# Reshaping an antibody interface on a Fusobacterium cell surface protein

The surface covered by this antibody Fv was a largely helical patch of a Fusobacterium cell surface protein. It was rich in acidic side chains, with aromatic and other nonpolar residues exposed among them.

Target sequence: MMLVFWKVLGAISLFNLLKPNQNDSNLNYEIEELKEKVNYLERDKKRSELKKEIKNLKYNISKIDREIDNWDCGVEAPYFQNLCEEVAQLELKLFKLEHKLEHLDSYY

Starting Fv: VH: EVQLVESGGGLVQPGGSLRLSCAASGFFILARIIHWVRQAPGKGLEWVAAIRPVFGEIYYADSVKGRFTISADTSKNTAYLQMNSLRAEDTAVYYCSRQRIFSPFDVWGQGTLVTVSS VL: DIQMTQSPSSLSASVGDRVTITCRASQDINNYLAWYQQKPGKAPKLLIYSATSLESGVPSRFSGSRSGTDFTLTISSLQPEDFATYYCQQLYSISTTFGQGTKVEIK

Predicted complex (target, then binder):
């Protein structure tokens, strides 16, 4: 989406440069307005992708937690050890993603 | 039912030792972080130690480093706090509690009283 | 170490009053903060998690808010059963820390 959107905005900007201009102040204003819009949309896309990744990660963590909580074999089983290690690693990843999301939200 | 039960508190002389137990039921301590938190009479909550058994991660408050040892026996689903070189200021109710990383302590035991007095 | 500075240490209020308790973290802890209520002789009870989220079964008069490293617990209309001591706790590190506590007394 970002690459496609950037190509569209690039095409719009090029199109405006090819039209006759009445003065450079109007063109410069339009360029700055488009830059601001692109920056906003880029941040919005990153936020949306990150929220989706966080949601998927929370779902995966909850699936593993349910398997752990319903475990009815010995706790020394390698598979159970691996489940516990996996959920712990995913929780660390979630922490990093949530921290990244907070920094993106601070621009708004 | 998810439960934590502390035991092993009692009266001990300064310089003495005591071992507290935190028995878990309804969940596995291997997949969680187990904490000890103490509260001196009329005072606030003070974190003491934590263990994350799956990775063997152990953490201590500065006030107990070198004197206390936290451990876990995952086959018995029980965490322990070995308290050595006890001092009067260690007198407190000791709680154990459960945590998933970055989440609140959602299960607390009833507490066990440790009194360090001559 | 992450320090949690809680204030006030105690307060007296009447039933129906709006009560505000604050905690300040010594560094950024994101939203990894919890609020607990403790009554004499009992283990602490979770009220608020993730700085602003109300725990299941907790009355809606309790709310949490965050502004940077400043966190606030608010009781919108104090009830007789709210007479207790309240603690904040940072959960950013496994080496967690509690605020000093706020004793709420009903006049």

Binder residues are marked HC (heavy chain) or LC (light chain), and numbering is sequential along each chain. All structures were computed, and every effect on binding was a prediction drawn from the modelled interface, not a measurement.

At one end of the starting interface, CDR-H1 lay against target W71, V75 and F80 and formed salt bridges with D65 and D69. CDR-H2 and CDR-H3 covered the middle, around target A88 and E91, while the LC reached the stretch from F95 to E102. Each mutant was built on the best design so far, called the current lead, and compared with it.

## Around target F95 and E91

The first mutant carried LC Y92I, replacing a CDR-L3 tyrosine that rested against target F95. With this replacement, the binder was unchanged in predicted binding, and the starting design remained the current lead. Isoleucine still met F95, which suggested that this contact did not require an aromatic ring. Elsewhere, HC F55 lost its contact with target E85.

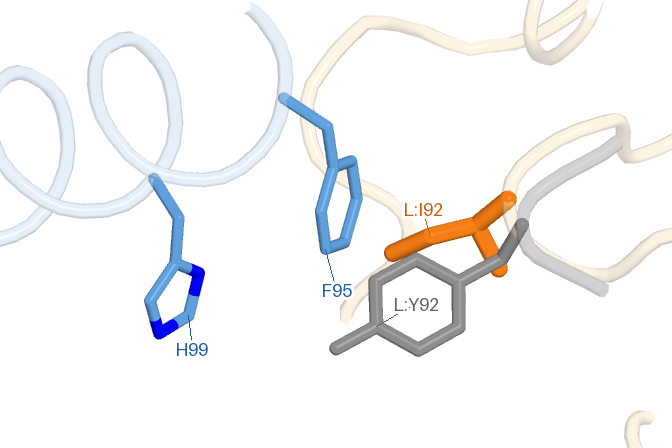
LC Y92I is shown beside target F95 and H99, with the old side chain gray, the new one orange and target residues blue. Throughout, dashed lines are the polar contacts of just the one model drawn; a bond that most other predictions lack is treated as absent in the text.

HC A31W enlarged a CDR-H1 alanine that touched target I68 and C84, while HC F102Y added a hydroxyl to the CDR-H3 ring against target F95. The computed effect on binding was strongly unfavorable, and the pair was dropped. The Fv could no longer be placed reliably on the target. Tryptophan may have been too bulky for the alanine's space, but neither replacement was tested alone.

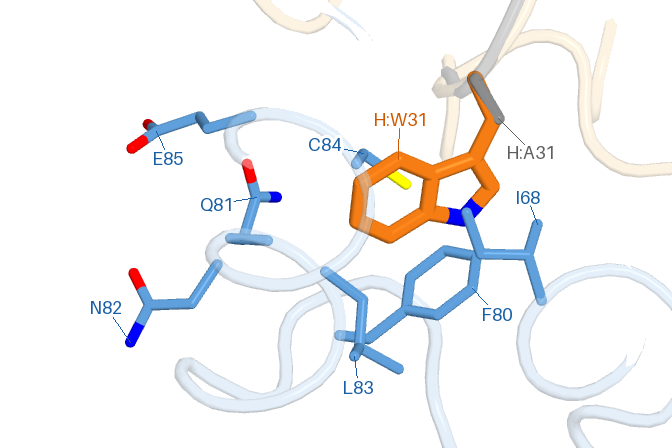
HC A31W is overlaid on the earlier pose, near target I68, F80, Q81 and C84.

HC R52E reversed the charge of a CDR-H2 arginine that formed a salt bridge with target E91, and LC Y92R replaced the tyrosine against target F95. According to the model, the pair greatly decreased binding, so it was not kept. No dependable bound arrangement emerged. Repulsion between the new glutamate and E91 was a plausible cause, as was the cost of placing a charge against nonpolar F95.

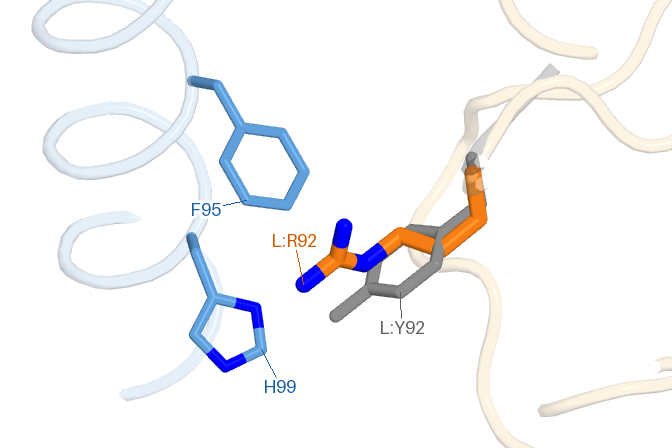
LC Y92R is superimposed on the earlier pose, beside target F95 and H99.

## The two ends of the site: CDR-L1 and CDR-H1

LC N30V replaced a CDR-L1 asparagine that lay against target E102 and hydrogen-bonded to it. Carrying valine, the binder was predicted to bind about as well as the current lead, which stayed in place. The new side chain could not form that bond and only grazed target E98 and H99, so the original contact probably contributed little in this setting.

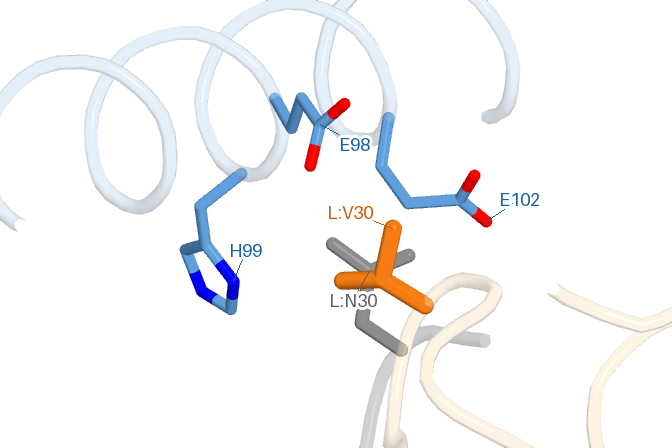
LC N30V is shown with target E98, H99 and E102.

HC F28L replaced the CDR-H1 ring nestled among target W71, V75 and F80, and HC R52T replaced the arginine paired with target E91. The predicted effect was highly unfavorable, and both were discarded. The modelled complex was too uncertain for its contacts to be read. Losing the broad aromatic surface, the salt bridge or both could have been responsible.

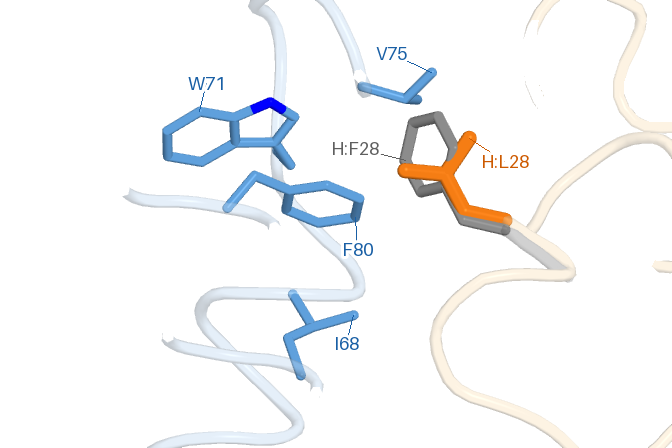
HC F28L is laid onto the earlier pose, among target I68, W71, V75 and F80.

LC D28E lengthened an acidic CDR-L1 side chain that sat near the equally negative target E102. In the model, this left binding essentially unaffected, and the current lead stood. LC N30 gained a hydrogen bond to the backbone of target E98, but the glutamate remained near E102, presumably preserving any repulsion.

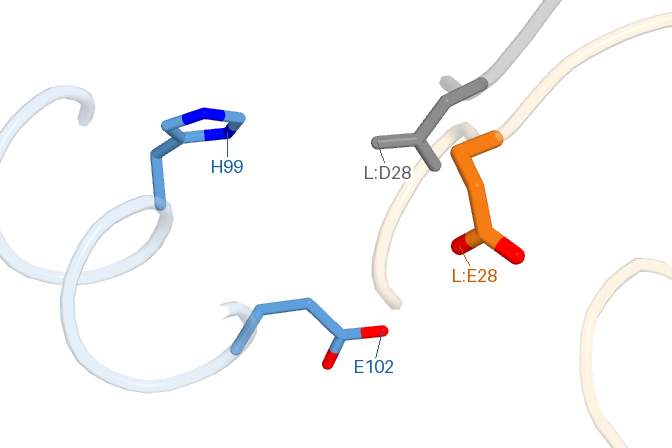
LC D28E is shown near target H99 and E102.

HC F28Y added a hydroxyl to the ring among target W71, V75 and F80, while HC F102N put a small amide in place of the ring against target F95. Carrying both, the binder was improved in predicted binding and became the current lead.

The tyrosine kept the old packing and added a hydrogen bond to the backbone of target W71, and the asparagine still touched F95. Target E98 also gained a backbone hydrogen bond from LC N30 and packing from LC Y32. Adding a polar bond without giving up an aromatic contact was a plausible source of the gain, although the two replacements were not separated.

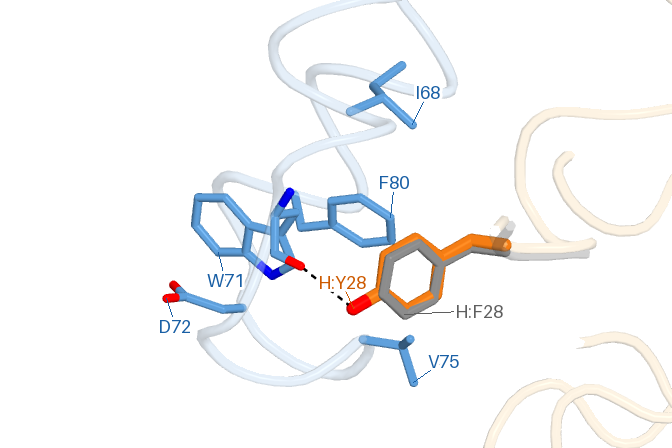
HC F28Y is shown with target W71, D72, V75 and F80.

HC Y28R then replaced that tyrosine, with its packing and its bond to target W71, and HC L30F enlarged a nearby leucine that touched target F80 and C84. The computed effect on binding was severely unfavorable, and neither was retained.

Arginine kept only the contact with target F80, while phenylalanine lay against F80, Q81 and C84. HC F27 picked up target D69, and HC V54 lost target E85. The vanished contacts with W71 and V75 offered a likely explanation, though the larger residue at HC 30 may also have disturbed the fit.

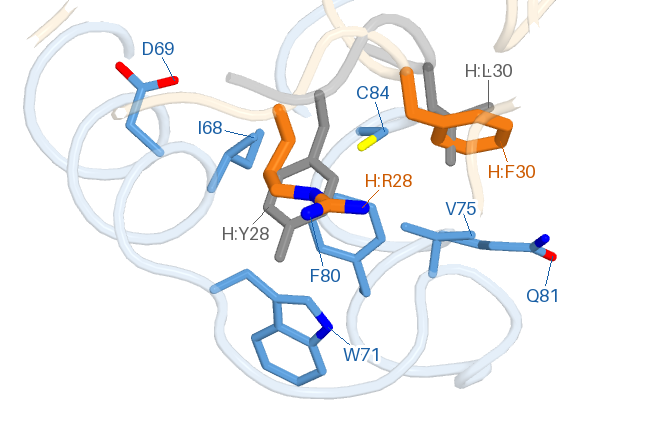
HC Y28R and HC L30F are shown with target W71, V75, F80, Q81 and C84.

## Along the helix from target A88 to E102

HC I101L moved the branch point of a CDR-H3 side chain that rested on target E91. According to the model, this single replacement increased binding, and it joined the current lead. Leucine touched the same residue, while LC D28 gained a hydrogen bond to target H103 some distance away. Leucine's shape may have fitted better, but the contacts did not clearly explain the gain.

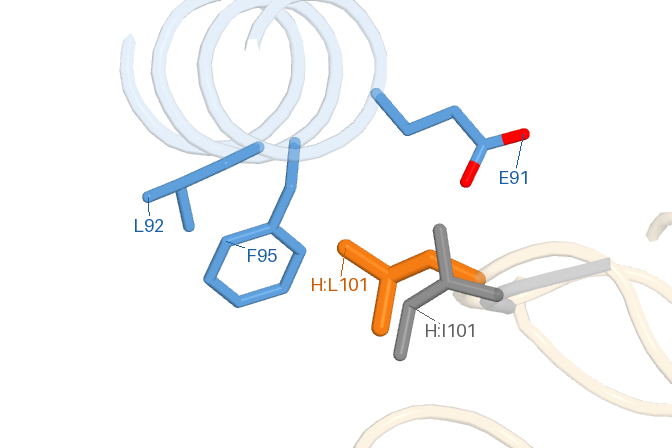
HC I101L is shown beside target E91, L92 and F95.

HC R52L removed the arginine that now touched target A88 and bonded to its backbone, besides pairing with E91. LC N30E replaced the asparagine that met target E102 and the backbone of E98. With both, the binder was impaired in predicted binding, and the current lead was kept.

Leucine found no stable partner, while glutamate hydrogen-bonded to target H99 and lay against H99 and E102. HC F55 regained target E85 and HC N102 bonded to the backbone of target E91, but HC A31 lost target I68 and LC D28 lost its bond to target H103. Removing a positive charge and adding a negative one probably suited this acidic surface poorly.

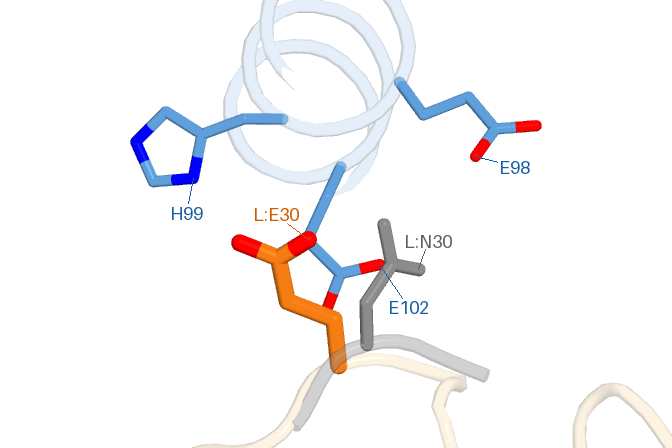
LC N30E is shown with target E98, H99 and E102.

HC F55L trimmed a CDR-H2 residue lying on target A88 and Q89, and HC R100H replaced a CDR-H3 arginine that pressed against target D65 and formed a salt bridge with it. The predicted effect on binding was favorable, and this mutant became the current lead. Leucine kept only A88, and histidine merely brushed target D65 and E91. These sparser contacts did not explain the gain, but they suggested that this salt bridge was dispensable.

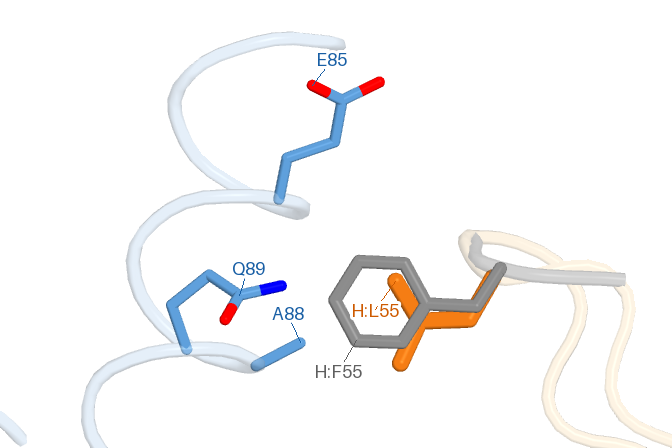
HC F55L is shown with target E85, A88 and Q89.

## Nonpolar patches and their polar borders

HC Y28H replaced the tyrosine that bonded to the backbone of target W71 and sat among W71, V75 and F80. HC L101M replaced the leucine on target E91. In the model, the pair left binding about the same and was not adopted.

Histidine kept the backbone bond but packed only against target F80, whereas methionine reached E91, L92 and F95. A loss at one site may have offset a gain at the other, or both may have been neutral.

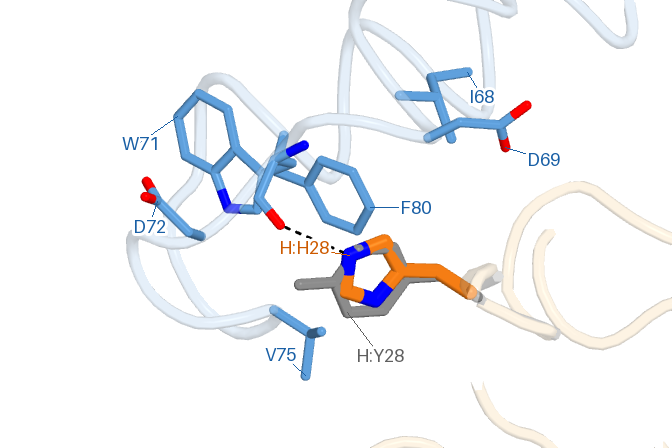
HC Y28H is shown among target W71, D72, V75 and F80.

HC A31G removed the methyl group touching target I68 and C84, and LC N30S shortened the asparagine that met target E102 and the backbone of E98. Carrying these, the binder was predicted to bind less well than the current lead, and they were set aside.

Glycine made only glancing contact with target C84 and V87, as did serine with E102. Since valine had been tolerated at LC 30 in an earlier design, lost packing or added flexibility at HC 31 seemed the likelier cause, though serine could not be excluded.

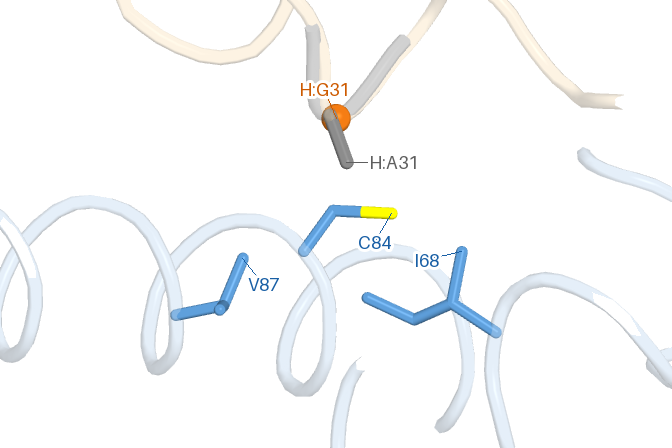
HC A31G is shown with target I68, C84 and V87.

LC N30H replaced the same asparagine beside target E98 and E102. It came with LC Y32E, at a CDR-L1 tyrosine that lay across target F95 and E98 and hydrogen-bonded to E98. The computed effect on binding was unfavorable, and the current lead was retained.

Histidine touched target H99 and E102 and bonded to the latter. Glutamate touched and bonded to H99, but gave up F95 and sat near negative E98. Elsewhere, HC R52 bonded to the backbone of target A88, and LC Y92 reached target H99. Repulsion and the missing ring probably outweighed these new contacts.

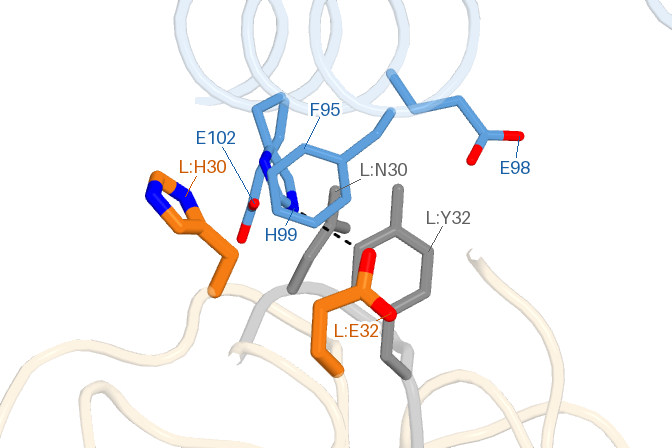
LC N30H and LC Y32E are shown with target F95, E98, H99 and E102.

HC L55K put a positive charge in place of the leucine on target A88, and LC Y92V shrank the tyrosine on target F95. According to the model, binding was essentially unaffected, and neither was carried forward. Both new side chains kept the same partners, suggesting that these contacts placed modest demands on shape.

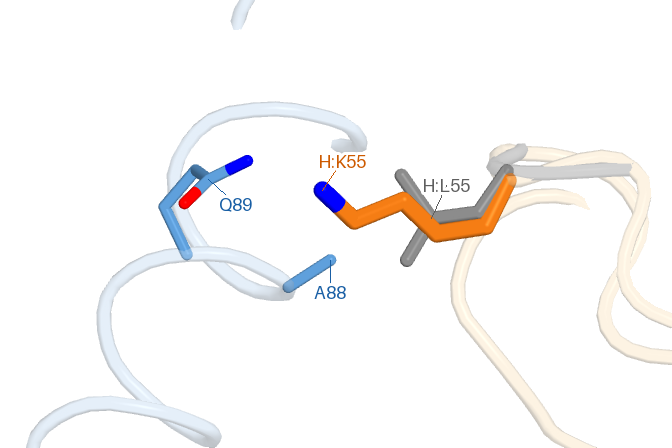
HC L55K is shown beside target A88 and Q89.

## The interface as a whole

The best design overall carried HC F28Y, F55L, R100H, I101L and F102N, with the LC unchanged. It was predicted to bind far better than the starting Fv, and its interface was modelled with confidence.

Final Fv: VH: EVQLVESGGGLVQPGGSLRLSCAASGFYILARIIHWVRQAPGKGLEWVAAIRPVLGEIYYADSVKGRFTISADTSKNTAYLQMNSLRAEDTAVYYCSRQHLNSPFDVWGQGTLVTVSS VL: DIQMTQSPSSLSASVGDRVTITCRASQDINNYLAWYQQKPGKAPKLLIYSATSLESGVPSRFSGSRSGTDFTLTISSLQPEDFATYYCQQLYSISTTFGQGTKVEIK

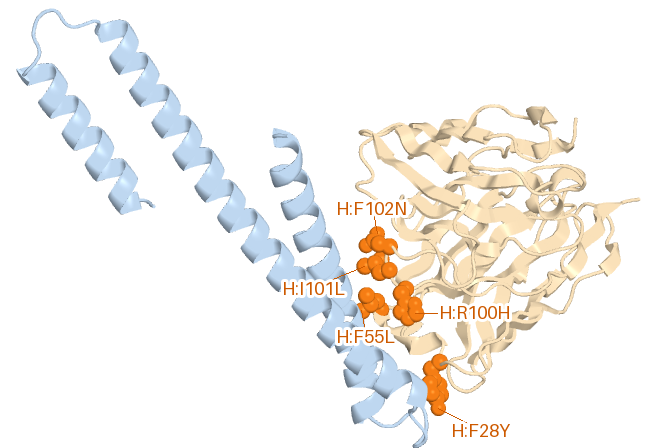
The whole final complex is shown with the target pale blue, the binder pale orange and the side chains that differ from the start as orange spheres.

In CDR-H1, the predictions favored a ring at HC 28 that could also hydrogen-bond to the backbone of target W71. The best design supported it with leucine at HC 30 and a small alanine at HC 31 around target C84, and with HC R32, which was never varied, pairing with target D65 and D69.

Along the helix, they favored arginine at HC 52 and leucine at HC 101 against target E91, and tyrosine at LC 32 across target F95 and E98. LC R66, also never varied, paired with target E102. Leucine at HC 55, histidine at HC 100 and asparagine at HC 102 were all accommodated, and LC 92 accepted aromatic or branched nonpolar side chains.

The warnings all came from paired replacements and were therefore less certain. The predictions argued against removing HC R52, placing arginine at HC 28, using tryptophan or glycine at HC 31, and bringing new negative charges up to this already acidic surface.